Scientist: The target is bS20, a protein of the small ribosomal subunit from Chlamydiaceae. Its sequence: MAPRKPSKKVGPQKRPSAEKRVITSKKKQLRNQSFKSRVKTTLKKFELAVQSGDVASISAGLSSVYSIADKAVKRGIFKKGKADRVKARASGRACPTA

The starting antibody Fv: VH: QVQLVQSGAEVKKPGASVKVSCKGSGYNITDYYLHWVRQAPGQRLEWIGEIDYYLDLDYYNQKFKGRVTLTVDISASTAYMELSSLRSEDTAVYYCARDPDEGTPYDYFLVWGQGTLVTVSS VL: DVVMTQSPLSLPVTPGEPASISCRSSQSLLNIYGINELNWYLQKPGQSPQLLIYGASNRFSGVPDRFSGSGSGTDFTLKISRVEAEDVGVYYCMQSFRQPYTFGQGTKVEIK

In silico complex, binder last:
Amino acid sequence: MAPRKPSKKVGPQKRPSAEKRVITSKKKQLRNQSFKSRVKTTLKKFELAVQSGDVASISAGLSSVYSIADKAVKRGIFKKGKADRVKARASGRACPTA
Amino acid sequence: QVQLVQSGAEVKKPGASVKVSCKGSGYNITDYYLHWVRQAPGQRLEWIGEIDYYLDLDYYNQKFKGRVTLTVDISASTAYMELSSLRSEDTAVYYCARDPDEGTPYDYFLVWGQGTLVTVSS
Amino acid sequence: DVVMTQSPLSLPVTPGEPASISCRSSQSLLNIYGINELNWYLQKPGQSPQLLIYGASNRFSGVPDRFSGSGSGTDFTLKISRVEAEDVGVYYCMQSFRQPYTFGQGTKVEIK
């Protein structure tokens, strides 16, 4: 009786299934779309503040634009140059605070 | 080379709509704002609006509120400007123009399309 | 809207002579960076506009040094130290300080 040769296997490689990779990518895509909507809202609110001429609203809005642009870079949604351009445009339009 | 190539001339009747395309090449269109500007015969240049391709975020000159739609097809690297309810005074050359290079605090239109003549006549 | 006013509207010049174009805005164009949001474009016959000067005084790359811009706040000037045949066209100032961005009427420069 010949013993069955044991199969020598390096344990299963951690090979994410195509399905698992699709699910993970979809989750990231949905979070990025939600964050992009927040960026749009922040920029729209800032533009309204500028049109209103209210110094306090402009100053608060500008801080929000800087914050959301920096977060967009950290999330990989903006390149650094894009974020810098967004901030520069906002700063150029802002009124000084009293 | 960075280029903006626009669709051909259009002749339209009053009340119709027109959709002008602007294809960008030589750069990543999602990194830049794109502007639309027109010039009626013998008149000054007039800013229509701008769009951020990536955010699908646009701002319009209030003169065109309710008549202008700015859109983008990222996969084709092409932006569109649609103007509805056309009038004879909408006869003009329509330009697309790109925002400055990244990171600059200066606002100007660096790269311009060749222009698209839209003629609105009875 | 910010109103931009150019003068003169027509400027015939003799080749080799200087030219000067004025642009005035209805409000200050000076932003919080200390940058004047004023640009100059040239539209040659049959062509799209092309950038000459940005931020009131910065010559864009490749623009001949005979072009210079100056001014601040509400009053701006474009100068051509020695006009050449290739400089013919319509010159526009544009403000980018407040939307809607607005242009001057244009100054048509012609060689005589």

What is the site like?

Colleague: Mostly helical and rich in lysine and arginine, spanning Lys36 to Glu47, Tyr66, and much of the stretch from Phe78 onward. All structures and outcomes here are computed, and none is measured. Binder residues carry HC or LC for heavy or light chain, and unprefixed residues are the target's. Numbering runs sequentially along each chain.

Scientist: The first mutant takes HC Tyr54 to Phe, LC Phe97 to Asp and LC Tyr101 to Glu. HC Tyr54 rests against Lys36 and Ile77, with a backbone hydrogen bond to Lys36. LC Phe97 grazes Gly92, and LC Tyr101 grazes Arg89 and Arg93. Gain, loss or no change?

Colleague: A large predicted loss. No reliable binding arrangement emerges, so the contacts cannot show which mutation is responsible.

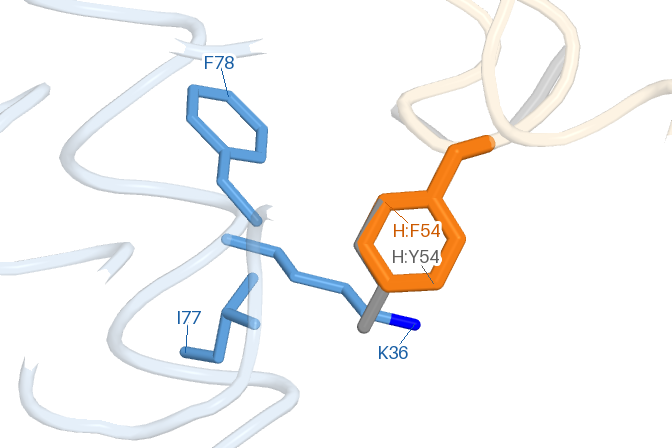
HC Tyr54 to Phe near Lys36, Ile77 and Phe78, with the old side chain gray, the new one orange and target residues blue. Each close-up shows one of several predicted models, with close polar atoms joined by dashes; a bond that most other predictions lack is treated as absent in the text.

Scientist: HC Asp52 forms a salt bridge with Lys82, and LC Arg98 brushes Val50, Gly92, Arg93 and Cys95. Verdict on HC Asp52 to Gln with LC Arg98 to Trp?

Colleague: Strongly detrimental in the prediction, with the binder's placement uncertain. Losing the charge that pairs with Lys82 could be the cause, as could the bulky tryptophan.

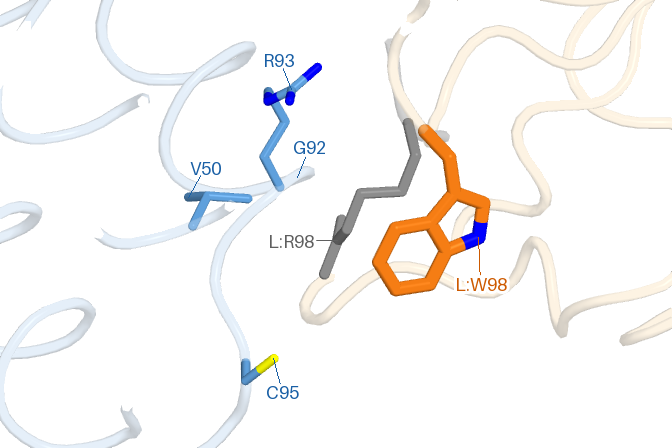
LC Arg98 to Trp, overlaid on the earlier pose, near Val50, Gly92, Arg93 and Cys95.

Scientist: LC Asn31 only just reaches Gly92. Evaluate LC Asn31 to Glu: better binder, worse or equivalent?

Colleague: A far worse predicted binder, with no dependable pose. That faint contact doesn't explain it, but a basic target evidently doesn't welcome an acid everywhere.

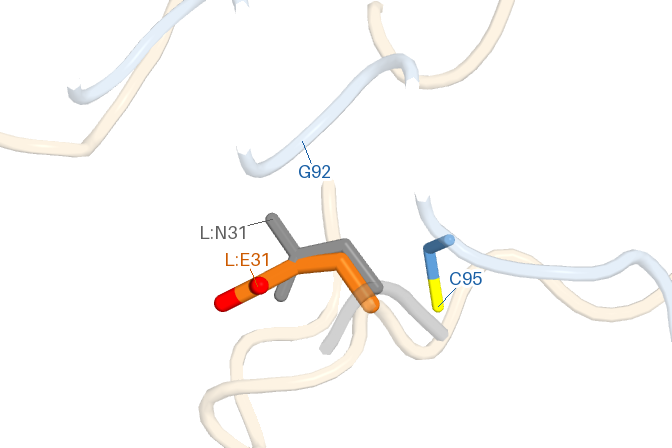
LC Asn31 to Glu near Gly92 and Cys95.

Scientist: HC Tyr106 has a backbone hydrogen bond to Arg85. Does binding get worse or better with HC Tyr106 to His?

Colleague: Better, by prediction, and this becomes the running best. The histidine only skims Arg85, while HC Glu102 gains contact with Lys79. Perhaps the smaller ring lets the loop settle differently.

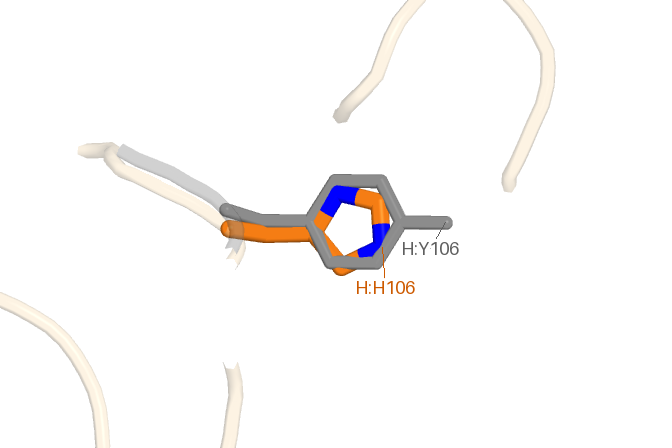
HC Tyr106 to His, with the old binder overlaid on the new pose and no target residue close enough to draw.

Scientist: LC Phe97 now lies against Gly92. Gain, loss or no change from LC Phe97 to Asn?

Colleague: A large computed loss. Asparagine hardly reaches Gly92, and HC Glu102 loses its backbone hydrogen bond with Lys82, though HC Pro105 meets Asp84. Glycine leaves the helix surface exposed, and a broad ring probably covers it better than a small amide.

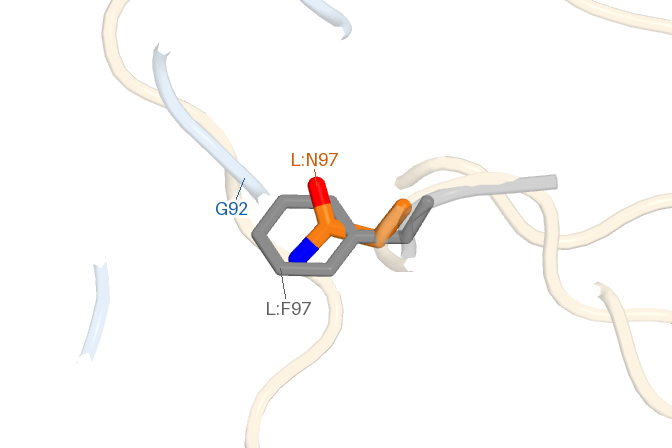
LC Phe97 to Asn beside Gly92.

Scientist: HC Glu102 contacts Lys79 and Lys82, bonding backbone to backbone with the latter, and LC Asn31 sits against Ala88. Verdict on HC Glu102 to Asp with LC Asn31 to Phe?

Colleague: Predicted to be very detrimental, leaving no trustworthy pose. Both replacements of LC Asn31 accompany large losses, which hints at limited room there, but the shorter acid may contribute.

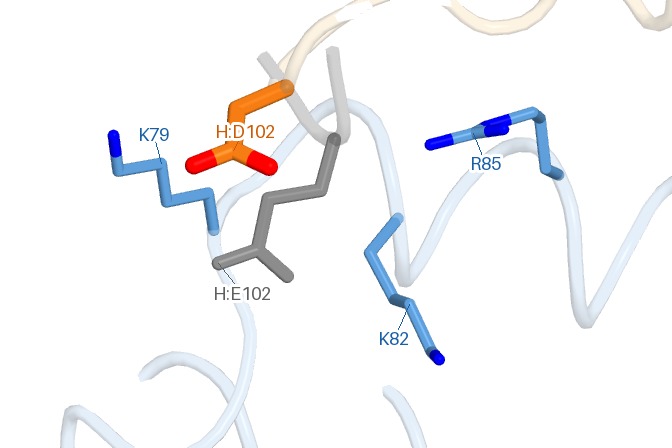
HC Glu102 to Asp, overlaid on the earlier pose, near Lys79, Lys82 and Arg85.

Scientist: Evaluate HC Tyr54 to Asp with HC Glu102 to Gly. The tyrosine still meets Lys36 and Ile77, and the glutamate Lys79 and Lys82. Better, worse or equivalent?

Colleague: A better predicted binder, so both mutations join the running best. HC Asp54 makes a salt bridge with Lys36, and the HC Gly102 backbone bonds to those of Gly81 and Lys82. HC Leu55 gains contact with Phe78, while LC Ile32 leaves Tyr66. Charge pairing and a closer backbone approach are both plausible reasons, and neither is isolated.

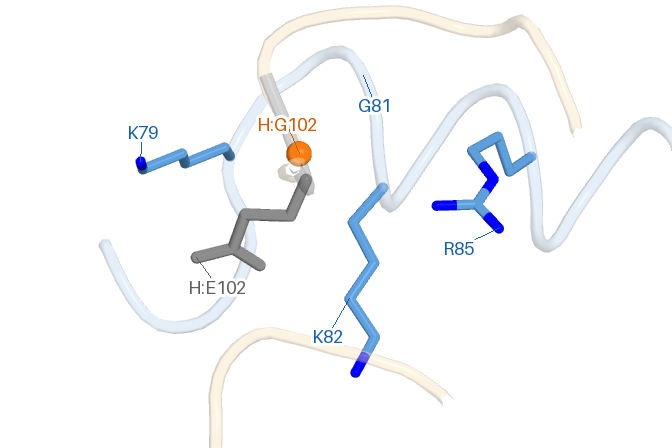
HC Glu102 to Gly near Lys79, Gly81, Lys82 and Arg85.

Scientist: HC Glu50 has a salt bridge with Arg89. Is binding worse or better with HC Glu50 to Arg?

Colleague: It is expected to be much worse. The new arginine puts a positive charge beside Arg89, and repulsion probably unsettles the area. HC Tyr33 comes off Arg89, and HC Asp107 loses its bridge to Arg85. New bridges from LC Glu37 to Arg89 and HC Asp31 to Lys79 don't compensate.

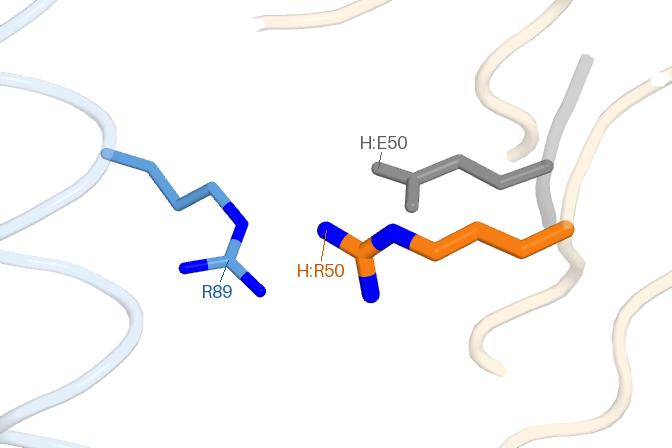
HC Glu50 to Arg beside Arg89.

Scientist: LC Ile32 nestles against Lys87, Ala88 and Ser91. Gain, loss or no change from LC Ile32 to Asp?

Colleague: A large predicted loss. Aspartate only brushes Tyr66 and Ser91. The bridge from HC Asp107 to Arg85 goes, as does the hydrogen bond from LC Tyr33 to Asp84. Despite its lysine, this patch seems to want nonpolar bulk.

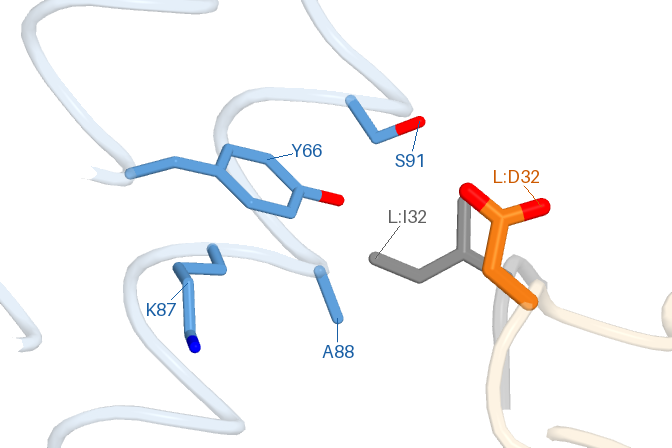
LC Ile32 to Asp near Tyr66, Lys87, Ala88 and Ser91.

Scientist: HC Gly103 lightly contacts Lys79 and Gly81, as HC Thr104 does Gly81 and Arg85. Verdict on HC Gly103 to Asp with HC Thr104 to Ser?

Colleague: About neutral as modelled, so the running best stands. The aspartate leans on Lys79 and the serine keeps the same faint contacts. HC Asp54 fits less closely against Lys36 and HC Pro100 loses a backbone hydrogen bond to Arg85, so the changes may cancel.

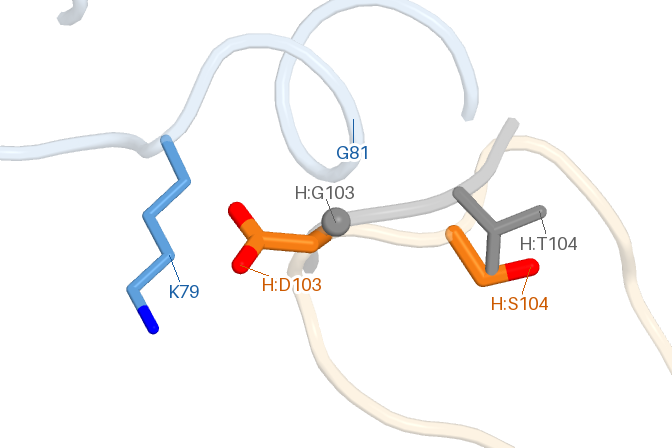
HC Thr104 to Ser and HC Gly103 to Asp near Lys79 and Gly81.

Scientist: HC Leu57 lies across Lys40, Leu43 and Lys44, while HC Pro105 skims Gly81, Asp84 and Arg85. Evaluate HC Leu57 to Glu with HC Pro105 to Ser.

Colleague: A far worse binder by prediction, with no settled placement. Leucine probably suits Leu43 and the lysines' hydrocarbon stems better than glutamate does, though losing proline could also loosen its loop.

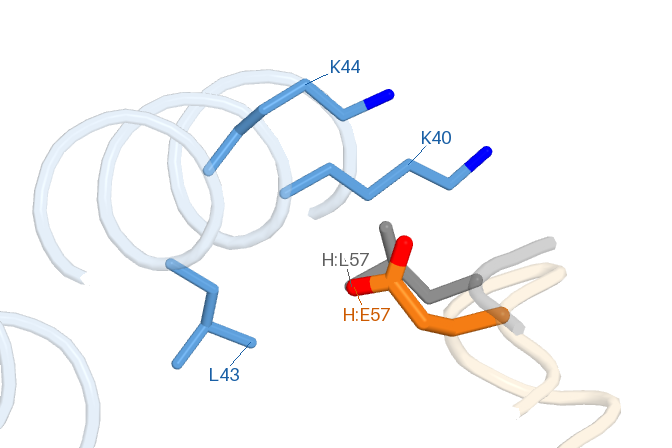
HC Leu57 to Glu near Lys40, Leu43 and Lys44.

Scientist: HC Thr104 grazes Gly81 and Arg85. LC Tyr33 covers Asp84 and Ala88 and hydrogen-bonds to Asp84. Worse or better with HC Thr104 to Gly and LC Tyr33 to Arg?

Colleague: Much worse, the prediction says. The arginine rests on Ser91 instead, LC Ile32 leaves Lys87, and HC Gly102 loses its backbone bonds to Gly81 and Lys82, despite new contacts elsewhere. Losing the tyrosine's fit may matter, but so may a more flexible HC loop.

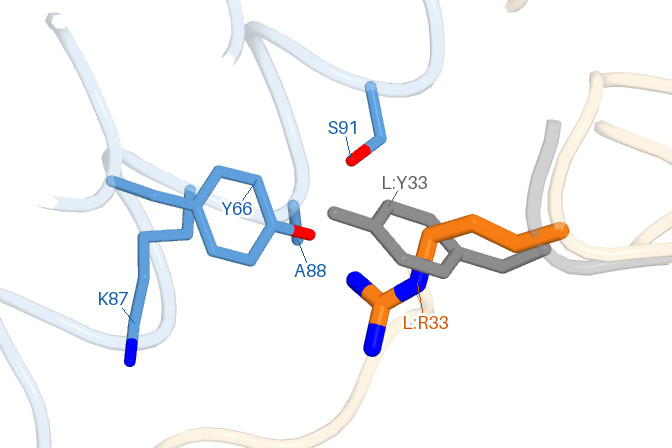
LC Tyr33 to Arg, with the old binder overlaid on the new pose, near Tyr66, Lys87, Ala88 and Ser91.

Scientist: Take HC Ile29 to Phe, HC Asp99 to Gly and HC Asp107 to Gly. The isoleucine has no lasting target contact, both aspartates form salt bridges with Arg85, and HC Asp107 also pairs with Arg89. Gain, loss or no change?

Colleague: A predicted gain, and all three enter the running best. HC Gly107 brushes Arg85, and the other two make no consistent contact. Elsewhere, HC Tyr33 hydrogen-bonds to Arg89, HC Asp54 bridges to Lys82 and HC Pro105 meets Asp84, while some backbone bonds to Gly81 and Arg85 go. The glycines may let the loop reseat, but no mutation can take the credit from this mutant alone.

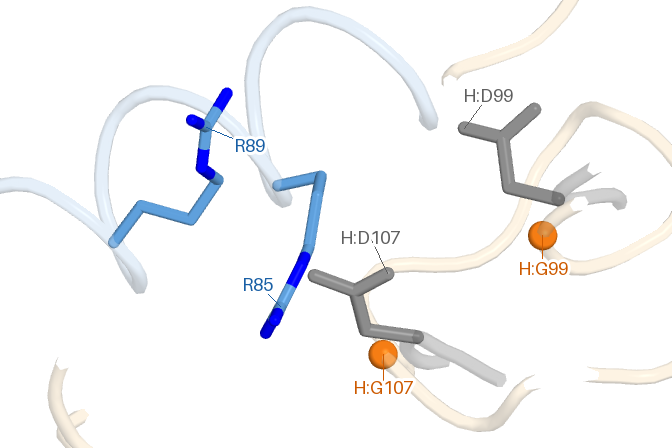
HC Asp107 to Gly and HC Asp99 to Gly near Arg85 and Arg89.

Scientist: With HC Gly107 just brushing Arg85, what is the verdict on HC Gly107 to Asp alone?

Colleague: Detrimental, as computed. The restored aspartate only skims Arg85 and Arg89 without regaining its bridges, although LC Gln99 gains a hydrogen bond to Arg93. Glycine is thus favored in this setting, perhaps because an unpaired acid is costly to accommodate.

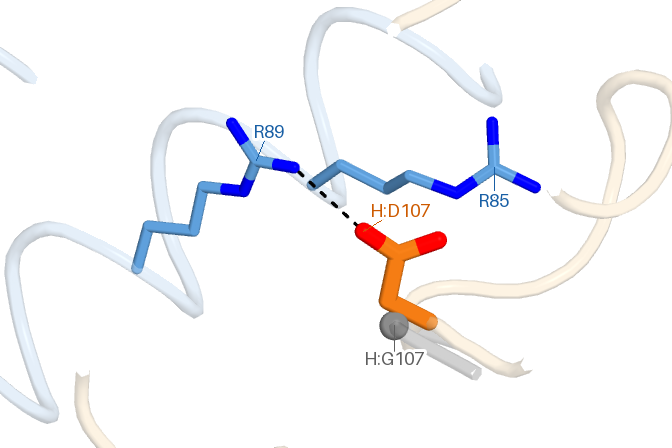
HC Gly107 to Asp near Arg85 and Arg89.

Scientist: HC Glu50 pairs with Arg89, HC Gly103 grazes Gly81, and HC Gly107 grazes Arg85. Evaluate HC Glu50 to Asp, HC Gly103 to Gln and HC Gly107 to Glu together.

Colleague: Roughly equivalent in predicted binding, so none is kept. HC Asp50 retains the Arg89 bridge, HC Gln103 lies against Gly81 and Lys82, and HC Glu107 bridges to Arg85. Lost hydrogen bonds, from HC Tyr33 to Arg89 and LC Ser96 to Arg85, may offset those additions.

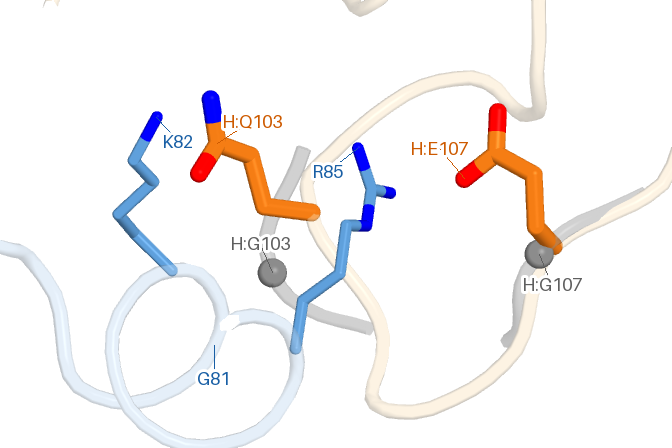
HC Gly103 to Gln and HC Gly107 to Glu near Gly81, Lys82 and Arg85.

Scientist: Consider HC Glu50 to Gln, HC Pro105 to Asp and LC Tyr33 to Lys. The glutamate pairs with Arg89, the proline meets Asp84 and has a backbone bond to Arg85, and the tyrosine holds Asp84 and Ala88. Does binding get worse or better?

Colleague: Far worse in the prediction. The glutamine and lysine make no stable target contact, and the aspartate scarcely reaches Asp84 and Ala88. HC Tyr33 also loses its bond to Arg89, and LC Ile32 leaves Tyr66 and Lys87. The missing bridge, the missing ring or repulsion from Asp84 could each contribute.

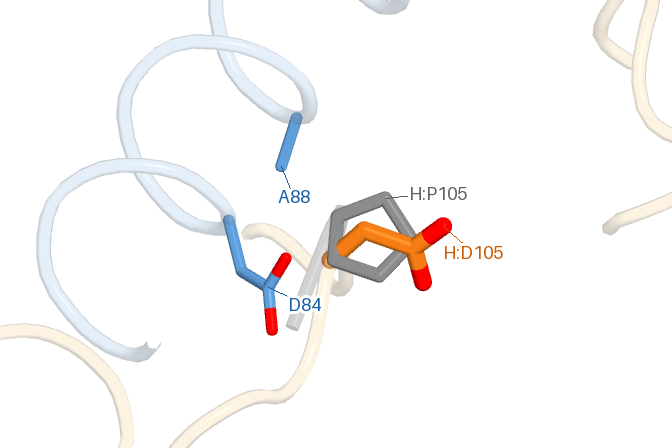
HC Pro105 to Asp, with the old binder overlaid on the new pose, near Asp84 and Ala88.

Scientist: HC Gly107 skims Arg85, LC Arg98 hydrogen-bonds to the backbone of Arg93 and Cys95, and LC Tyr101 hydrogen-bonds to Arg85. Gain, loss or no change from HC Gly107 to Gln, LC Arg98 to His and LC Tyr101 to Asp?

Colleague: A predicted loss. The glutamine rests on Arg85 and the aspartate bridges to Arg89, but HC Tyr33 lets go of Arg89, and the histidine only grazes Gly92 and Cys95. Histidine may lack the reach for arginine's backbone bonds, though its effect isn't isolated.

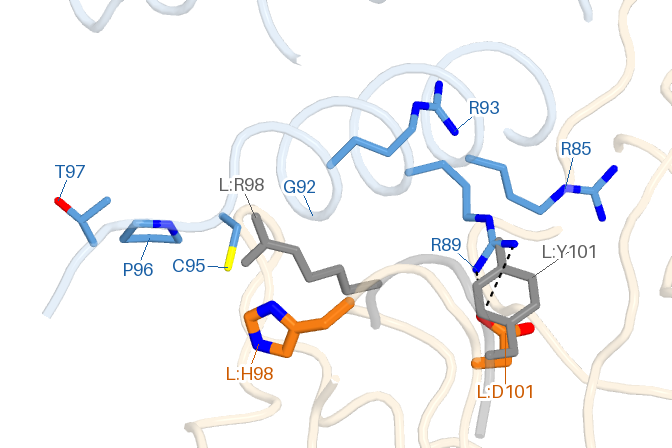
LC Arg98 to His and LC Tyr101 to Asp near Arg85, Arg89, Gly92, Arg93 and Cys95.

Scientist: Which design is best overall?

Colleague: The one carrying HC Ile29 to Phe, HC Tyr54 to Asp, HC Asp99 to Gly, HC Glu102 to Gly, HC Tyr106 to His and HC Asp107 to Gly, with LC unchanged. It is predicted to be far better than the start, with a confidently modelled interface. Its sequence: VH: QVQLVQSGAEVKKPGASVKVSCKGSGYNFTDYYLHWVRQAPGQRLEWIGEIDYDLDLDYYNQKFKGRVTLTVDISASTAYMELSSLRSEDTAVYYCARGPDGGTPHGYFLVWGQGTLVTVSS VL: DVVMTQSPLSLPVTPGEPASISCRSSQSLLNIYGINELNWYLQKPGQSPQLLIYGASNRFSGVPDRFSGSGSGTDFTLKISRVEAEDVGVYYCMQSFRQPYTFGQGTKVEIK

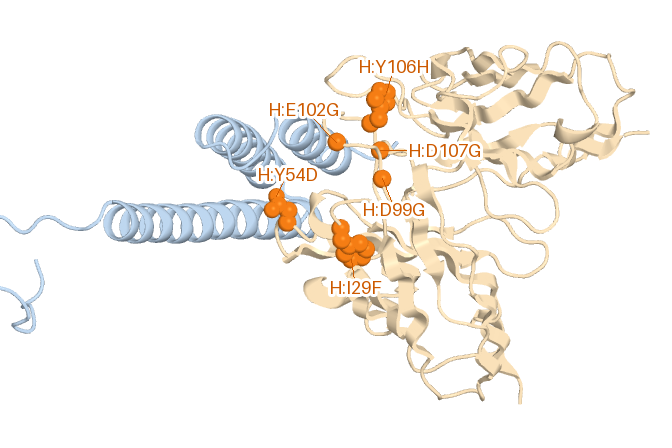
The whole final complex, with the target pale blue, the binder pale orange and side chains that differ from the start as orange spheres.

Scientist: What does this target want from a binder?

Colleague: The predictions favor precisely placed acids: HC Glu50, or possibly aspartate, at Arg89, HC Asp52 at Lys82, and HC Asp54 at Lys36 and Lys82. HC Tyr33 also holds Arg89, while LC Glu37, LC Ser96 and LC Tyr101 engage Arg85.

They favor nonpolar or aromatic side chains along the helices: HC Leu55 on Val39 and Phe78, HC Leu57 around Leu43, LC Ile32 and LC Tyr33 around Ala88, and LC Phe97 over Gly92. LC Arg98 supplies a long hydrogen-bond donor to the target's backbone, and the third HC loop does well when rich in glycine, notably HC Gly107, with HC Pro105 retained.

They disfavor a positive charge in place of HC Glu50, small polar replacements for LC Ile32 or LC Phe97, and acids added merely because the target is basic, as at LC Asn31.